The target is a bacterial acetyltransferase (GNAT) domain-containing protein.

Target sequence: MGLNGTIYSVVITYESLAIGMGRLIGDGGCFFQVVDIAVHPEHQGRGLGRAIMEAIMTYVSQELPPSAYVSLIADVPANKLYEKFGFVETAPRSLGMAYRVVR

Starting binder: SPPKILENALYERKGEINYLYFKVDGKAYRLAFRRNFYTPPSAVILSQEEISFEEYEEAKKRFQ

In silico complex, binder last:
């Protein structure tokens, strides 16, 4: 069972500096979400977003059970990257929705 | 040298700041980042700090 909800994570480093990262969280069985994708501003445009997604989706294909639901809420235009890995907009059939806990 | 792909960095959240702990090239580090609430795959790297191996092992104990 994953500690604190993290099922898989990746950090890409160049000369010991983290220049990219990504996480997969979930319940360990059915529902998973891709979160925390970042590419260092000075290293953008070098295919790091694709490399992060390749690592995550390799883990997904190898380790997650059949029928696992893997989702994300994409910034435009980052959705174009995710589509290359098989993510599909659910609109207009359904909508992603968010609620922020504010205190 | 070429970029390295490190798996299974340790995650910790403190308030609005999130951390990943990892080891590379014989040293331990803590990466700070913020996430975009409305698009959770989107995050922004804030900083990276070298830490002791003792601090790394303490983080590992907190999140096992």

Every structure and binding verdict here comes from computation, not from experiment.

Mutant 1 puts glutamate in place of Thr39 and tryptophan in place of Pro40 in a binder loop. The threonine touches target Asp75, while the proline meets target Ile73 and forms a backbone hydrogen bond with Asp36. How does it compare with the starting design, the first incumbent?

Result: Predicted binding is about the same, so the incumbent stays. Glutamate only grazes target Asp75, and tryptophan loses the backbone bond but covers target Gln33, Val35 and Ile73. Gains and losses may cancel.

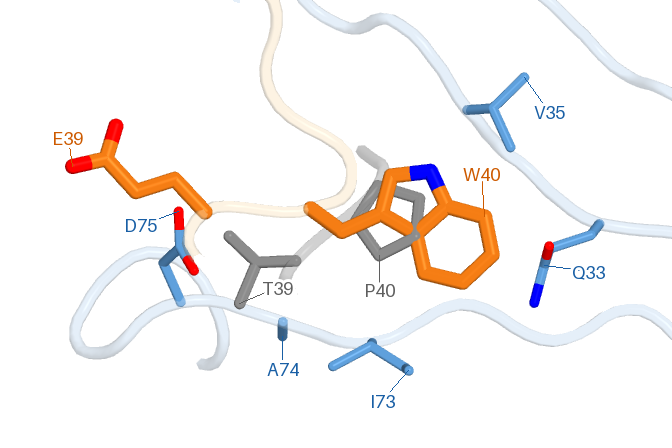
Glutamate in place of Thr39 and tryptophan in place of Pro40, with old side chains gray, new ones orange, and target Gln33, Val35, Ile73 and Asp75 blue. In every panel, a dashed line is a polar contact in that particular model; the discussion ignores those that don't recur across predictions.

Mutant 2 has methionine in place of Ile45, which rests against target Ala38 and His40 from the binder's fifth strand. What does an unbranched side chain do here?

Result: It is predicted to strengthen binding, and this mutant becomes the incumbent. Methionine keeps those contacts and also reaches target Ala18, Ile19, Gly20 and Met21. Its length and flexibility probably let it cover more of this nonpolar patch.

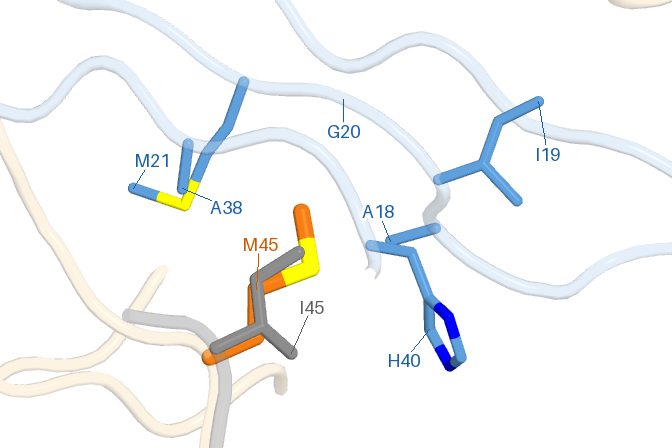
Methionine in place of Ile45, with target Ala18 through Met21, Ala38 and His40.

Mutant 3 carries tyrosine in place of Arg35 and alanine in place of Pro40. The arginine, on the binder's fourth strand, forms a salt bridge with target Asp36 near the like-charged target Arg23; the proline's backbone also bonds to Asp36. How does the pair fare?

Result: It ties in silico and is dropped. Tyrosine hydrogen-bonds to target Asp36 and alanine touches Ile73, but the binder loop loses backbone bonds to target Asp36 and Ile37, possibly offsetting any relief from repulsion.

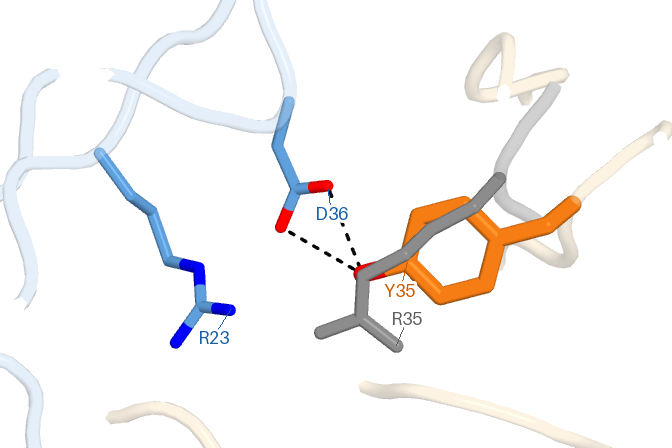
Tyrosine in place of Arg35, beside target Arg23 and Asp36.

Mutant 4 has serine in place of Tyr38, a binder loop residue that only brushes target Ile73 and Arg100. Does the ring matter?

Result: The score hardly moves, and the incumbent stands. Serine just skims target Arg100, and the ring probably contributes little to the interface.

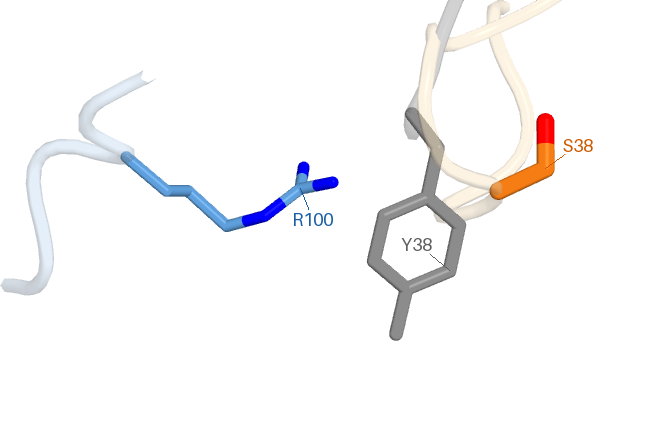
Serine in place of Tyr38, near target Arg100.

Mutant 5 combines glutamine in place of Arg35 with leucine in place of Phe63. The arginine pairs with target Asp36 close to Arg23, and the phenylalanine, in the binder's helix, touches target Asn4. What follows?

Result: The mutant outperforms the incumbent in silico, and both mutations carry forward. Glutamine hydrogen-bonds to target Asp36, while leucine makes no lasting contact. A neutral partner for Asp36 may suit a site beside target Arg23, but neither mutation is tested alone.

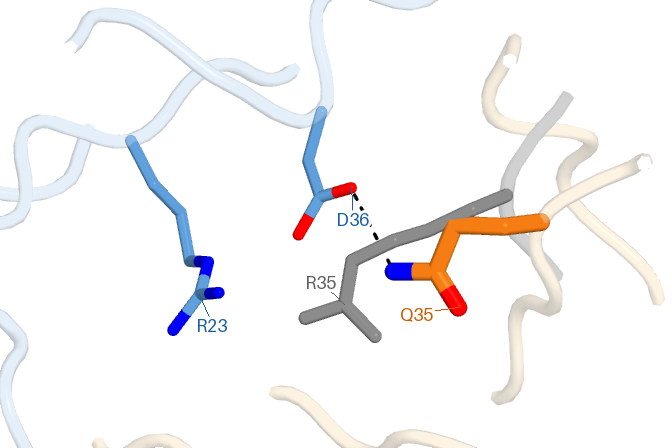
Glutamine in place of Arg35, beside target Arg23 and Asp36.

Mutant 6 puts valine in place of Glu7 and glutamine in place of Asn8, where the binder's first strand ends. The glutamate lies against target Tyr8 and hydrogen-bonds to it; the asparagine pairs backbones with target Ser9. Where does it rank?

Result: It is inferior by the score and is discarded. Valine now pairs backbones with target Val11, glutamine touches Tyr8, and binder Lys4 and Leu6 lose their backbone bonds to the target. The strand appears to slip into a less favorable register.

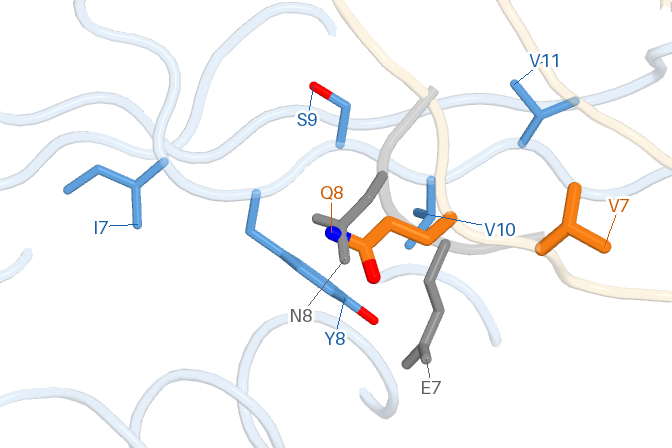
Valine in place of Glu7 and glutamine in place of Asn8, along target Ile7 through Val11.

Mutant 7 has glutamate in place of Tyr11, on the binder's second strand. The tyrosine touches target Arg23, and its backbone bonds to target Asn4. What does a negative charge do?

Result: Predicted binding holds level, so tyrosine stays. Glutamate forms a salt bridge with target Arg23 and hydrogen bonds with Asn4 and Thr6. Contacts lost elsewhere, with target Ser9, Val11 and Met21, may balance these.

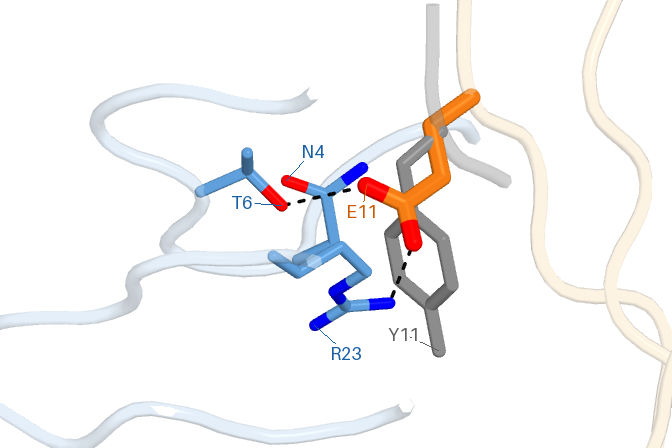
Glutamate in place of Tyr11, with target Asn4, Thr6 and Arg23.

Mutant 8 carries leucine in place of Glu7, which hydrogen-bonds to target Tyr8, and histidine in place of Ala9, a binder loop residue whose backbone bonds to target Ser9. What is the effect?

Result: The pair is predicted to weaken binding greatly and is rejected. Leucine touches target Tyr8 and Val10 without the hydrogen bond, while histidine bonds to target Ser9 and lies along Val10 and Val11. The lost bond may matter, though histidine's share cannot be separated.

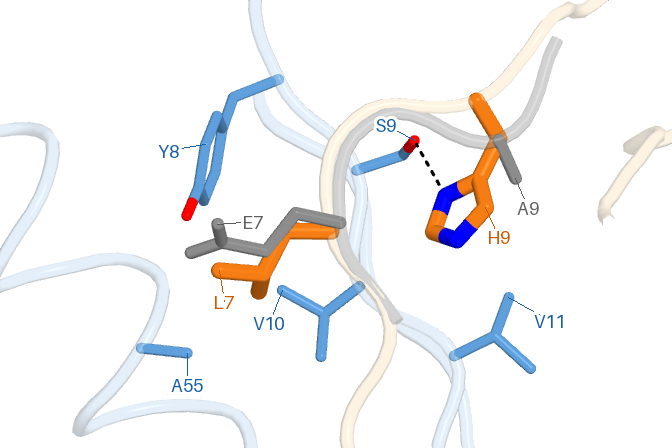
Leucine in place of Glu7 and histidine in place of Ala9, along target Tyr8 through Val11.

Mutant 9 has only isoleucine in place of Glu7, the binder's hydrogen-bond partner for target Tyr8. How does it do?

Result: It underperforms in silico, leaving the incumbent in place. Isoleucine still touches target Tyr8, but its side chain cannot hydrogen-bond, suggesting that nonpolar contact is no substitute here.

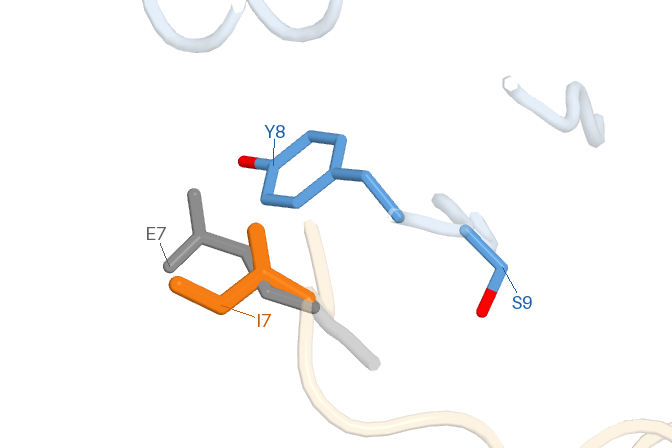
Isoleucine in place of Glu7, beside target Tyr8 and Ser9.

Mutant 10 puts aspartate in place of Glu7, again opposite target Tyr8. What happens with the same charge on a shorter side chain?

Result: The mutation is predicted to diminish binding and is not kept. Aspartate touches target Tyr8 without hydrogen-bonding to it, so glutamate's reach seems to matter.

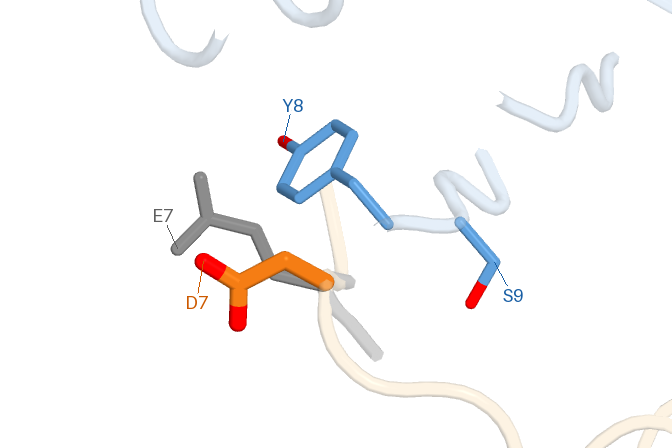
Aspartate in place of Glu7, beside target Tyr8 and Ser9.

Mutant 11 has tyrosine in place of Phe33, which meets target Met21 and Asp36 from the binder's fourth strand. What does the hydroxyl change?

Result: The designs are about even by the score, and phenylalanine stays. Tyrosine keeps those contacts and adds hydrogen bonds to target Arg23 and Asp36, which may only repay the cost of shedding water.

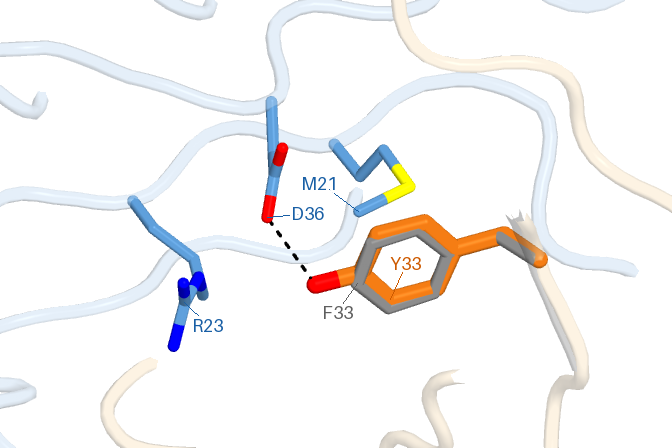
Tyrosine in place of Phe33, with target Met21, Arg23 and Asp36.

Mutant 12 carries threonine in place of Pro41, a binder loop residue with no consistent target contact in the incumbent. How does it compare?

Result: Threonine is predicted to boost binding, making this the new incumbent. It hydrogen-bonds to the backbone of target Val34 and Ile73, pairs backbones with Asp36 and Ile37, and nestles among Val34, Ile37, Leu72 and Tyr82. Its hydroxyl and backbone NH, both absent from proline, probably anchor the loop.

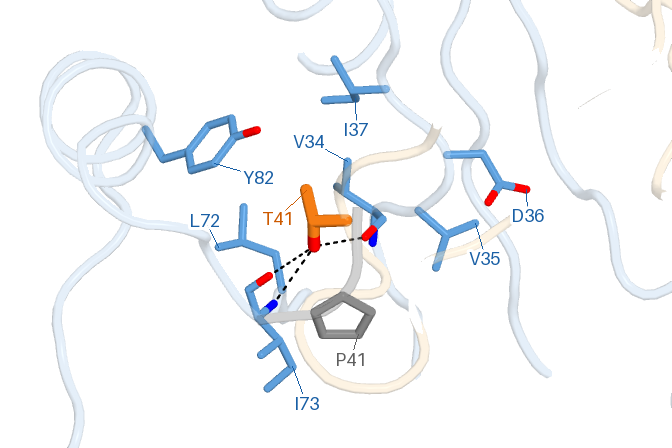
Threonine in place of Pro41, with the old binder laid onto the new pose, among target Val34, Asp36, Ile37, Leu72, Ile73 and Tyr82.

Mutant 13 has methionine in place of Ala43, on the binder's fifth strand. The alanine touches target Asp36 and pairs backbones with Ile37. What does a larger side chain do?

Result: By the score it is inferior, so alanine remains. Methionine touches target Met21 and Asp36, but the bond to Ile37 disappears. Its bulk may push the backbones apart.

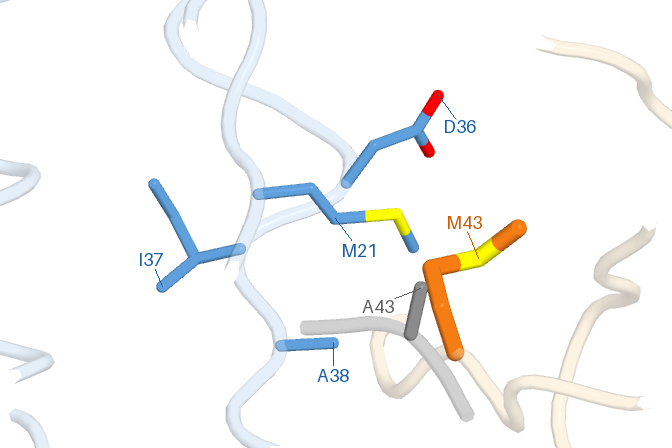
Methionine in place of Ala43, with target Met21, Asp36, Ile37 and Ala38.

Mutant 14 combines phenylalanine in place of Leu6 with lysine in place of Gln35. The leucine, on the binder's first strand, pairs backbones with target Val11 and rests against Val11 and Thr13; the glutamine hydrogen-bonds to target Asp36. Where does this land?

Result: It draws level in silico, and neither mutation is kept. Phenylalanine retains only the backbone bond. Lysine forms a salt bridge with target Asp36 near Arg23, so a positive charge here seems tolerable, at least in this combination.

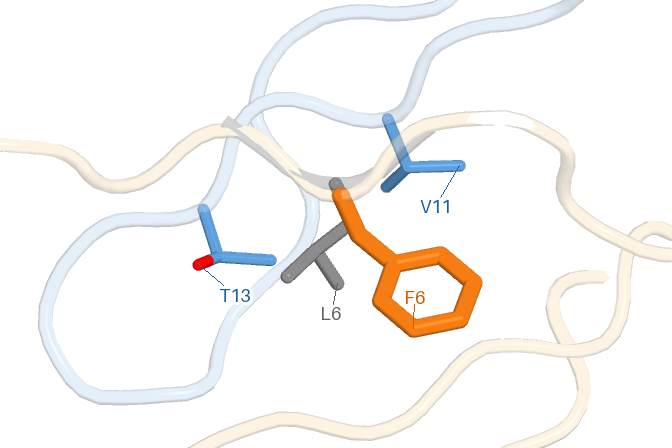
Phenylalanine in place of Leu6, beside target Val11 and Thr13.

Mutant 15 puts threonine in place of Asn8, the binder loop residue whose backbone hydrogen-bonds to target Ser9. Does the side chain matter?

Result: Threonine is predicted to weaken binding and is dropped. It keeps the same bonds, so its own contacts do not explain the outcome. Neighboring binder Ala9 loses its bond to target Ser9, perhaps because a branched residue reshapes the loop.

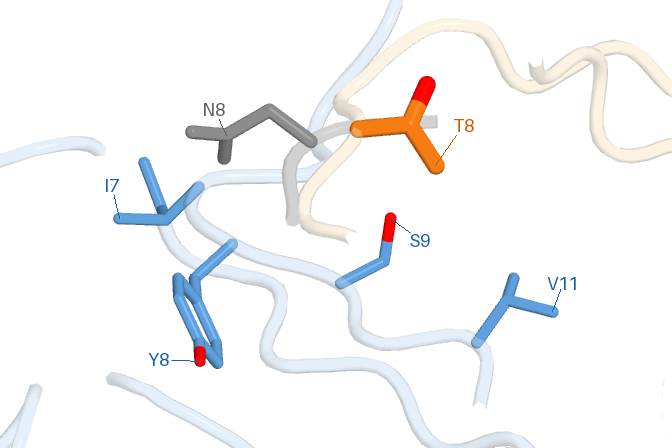
Threonine in place of Asn8, near target Ile7, Tyr8, Ser9 and Val11.

Mutant 16 has isoleucine in place of Asn8 and phenylalanine in place of Gln35. These binder residues hydrogen-bond to target Ser9 and Asp36, respectively. How do nonpolar replacements fare?

Result: They underperform in silico by a wide margin, and the incumbent holds. Each loses its hydrogen bonding and scarcely reaches its partner. Either loss could contribute.

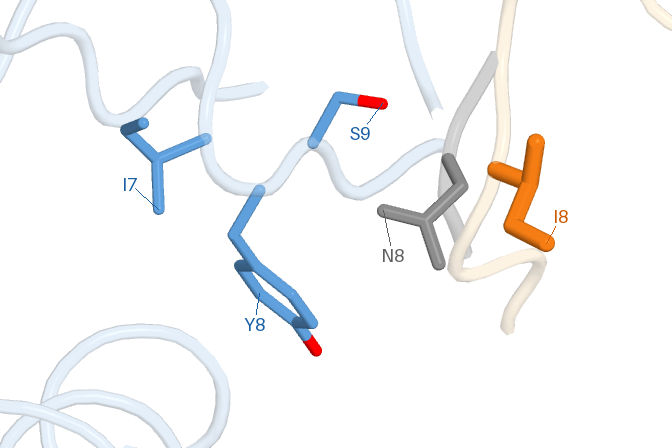
Isoleucine in place of Asn8, near target Ile7, Tyr8 and Ser9.

Mutant 17 carries phenylalanine in place of Glu7, which bonds to target Tyr8, and arginine in place of Tyr29, which touches target Ser16 from the binder's fourth strand. What happens?

Result: Together they are predicted to diminish binding, and neither is kept. Arginine bonds to the backbone of target Ser16. Phenylalanine touches target Tyr8 and Val10 but, like every replacement for binder Glu7, lacks the hydrogen bond to Tyr8, a plausible cause that this pairing cannot isolate.

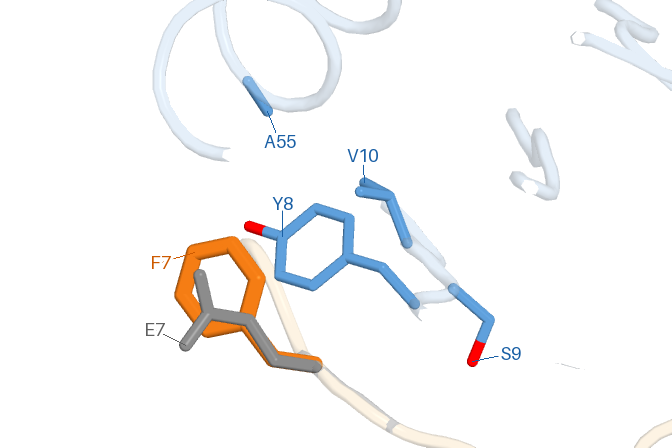
Phenylalanine in place of Glu7, with target Tyr8, Ser9, Val10 and Ala55.

Mutant 18 has proline in place of Ala9, whose backbone bonds to target Ser9. How does the binder loop respond?

Result: Predicted binding is essentially unchanged, so alanine stays. Proline gives up the bond and leans against target Ser9 and Val11, while binder Asn8 gains a bond to the Ser9 backbone, which may compensate.

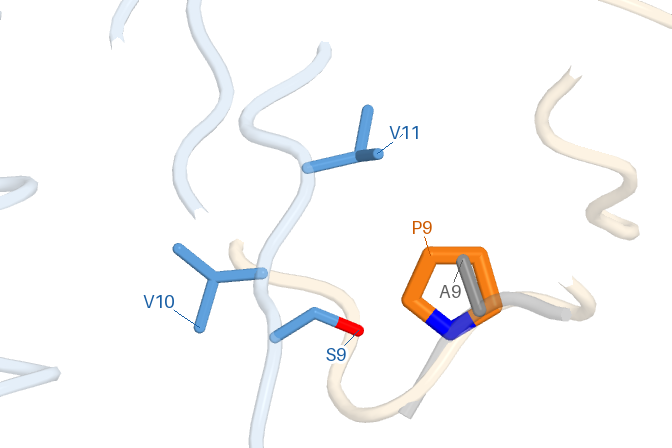
Proline in place of Ala9, beside target Ser9, Val10 and Val11.

The best design overall is mutant 12, far superior to the start by the score and with a confidently predicted interface. It has glutamine in place of Arg35, threonine in place of Pro41, methionine in place of Ile45 and leucine in place of Phe63.

Final binder: SPPKILENALYERKGEINYLYFKVDGKAYRLAFRQNFYTPTSAVMLSQEEISFEEYEEAKKRLQ

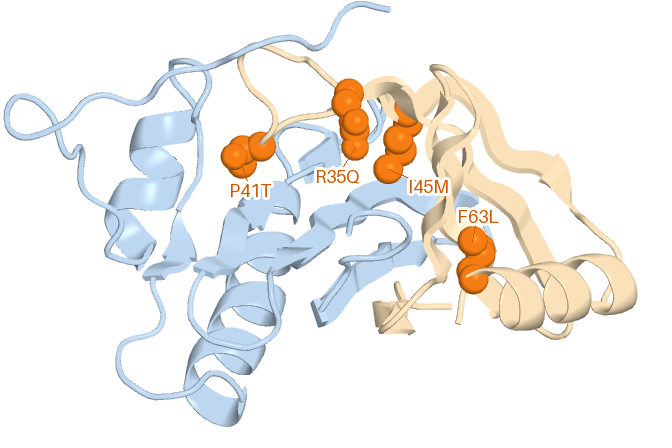
The whole final complex, with the target pale blue, the binder pale orange and side chains that differ from the start as orange spheres.

The predictions favor a binder that pairs backbones with two stretches of the target: binder Lys4, Leu6 and Asn8 with target Thr13, Val11 and Ser9, and binder Pro40, Thr41 and Ala43 with target Asp36 and Ile37. Binder Leu20, Phe22, Leu31 and Phe33 supply nonpolar cover for target Val11, Ala18 and Met21.

Among binder side chains, they favor a long, flexible, nonpolar one at position 45 and a small hydroxyl-bearing one at 41. They also favor glutamate at 7 to reach target Tyr8, asparagine at 8 and a small residue at 43. Position 35 appears to suit a polar partner for target Asp36, although glutamine's benefit is seen only alongside binder Leu63.

The predictions argue against shortening binder Glu7 or making it nonpolar, against β-branched residues at 8, and against bulk at 43. Extra polar bonds from 11 or 33 bring no clear computed gain, so added contacts look most useful where they leave the existing hydrogen bonds and strand pairing intact.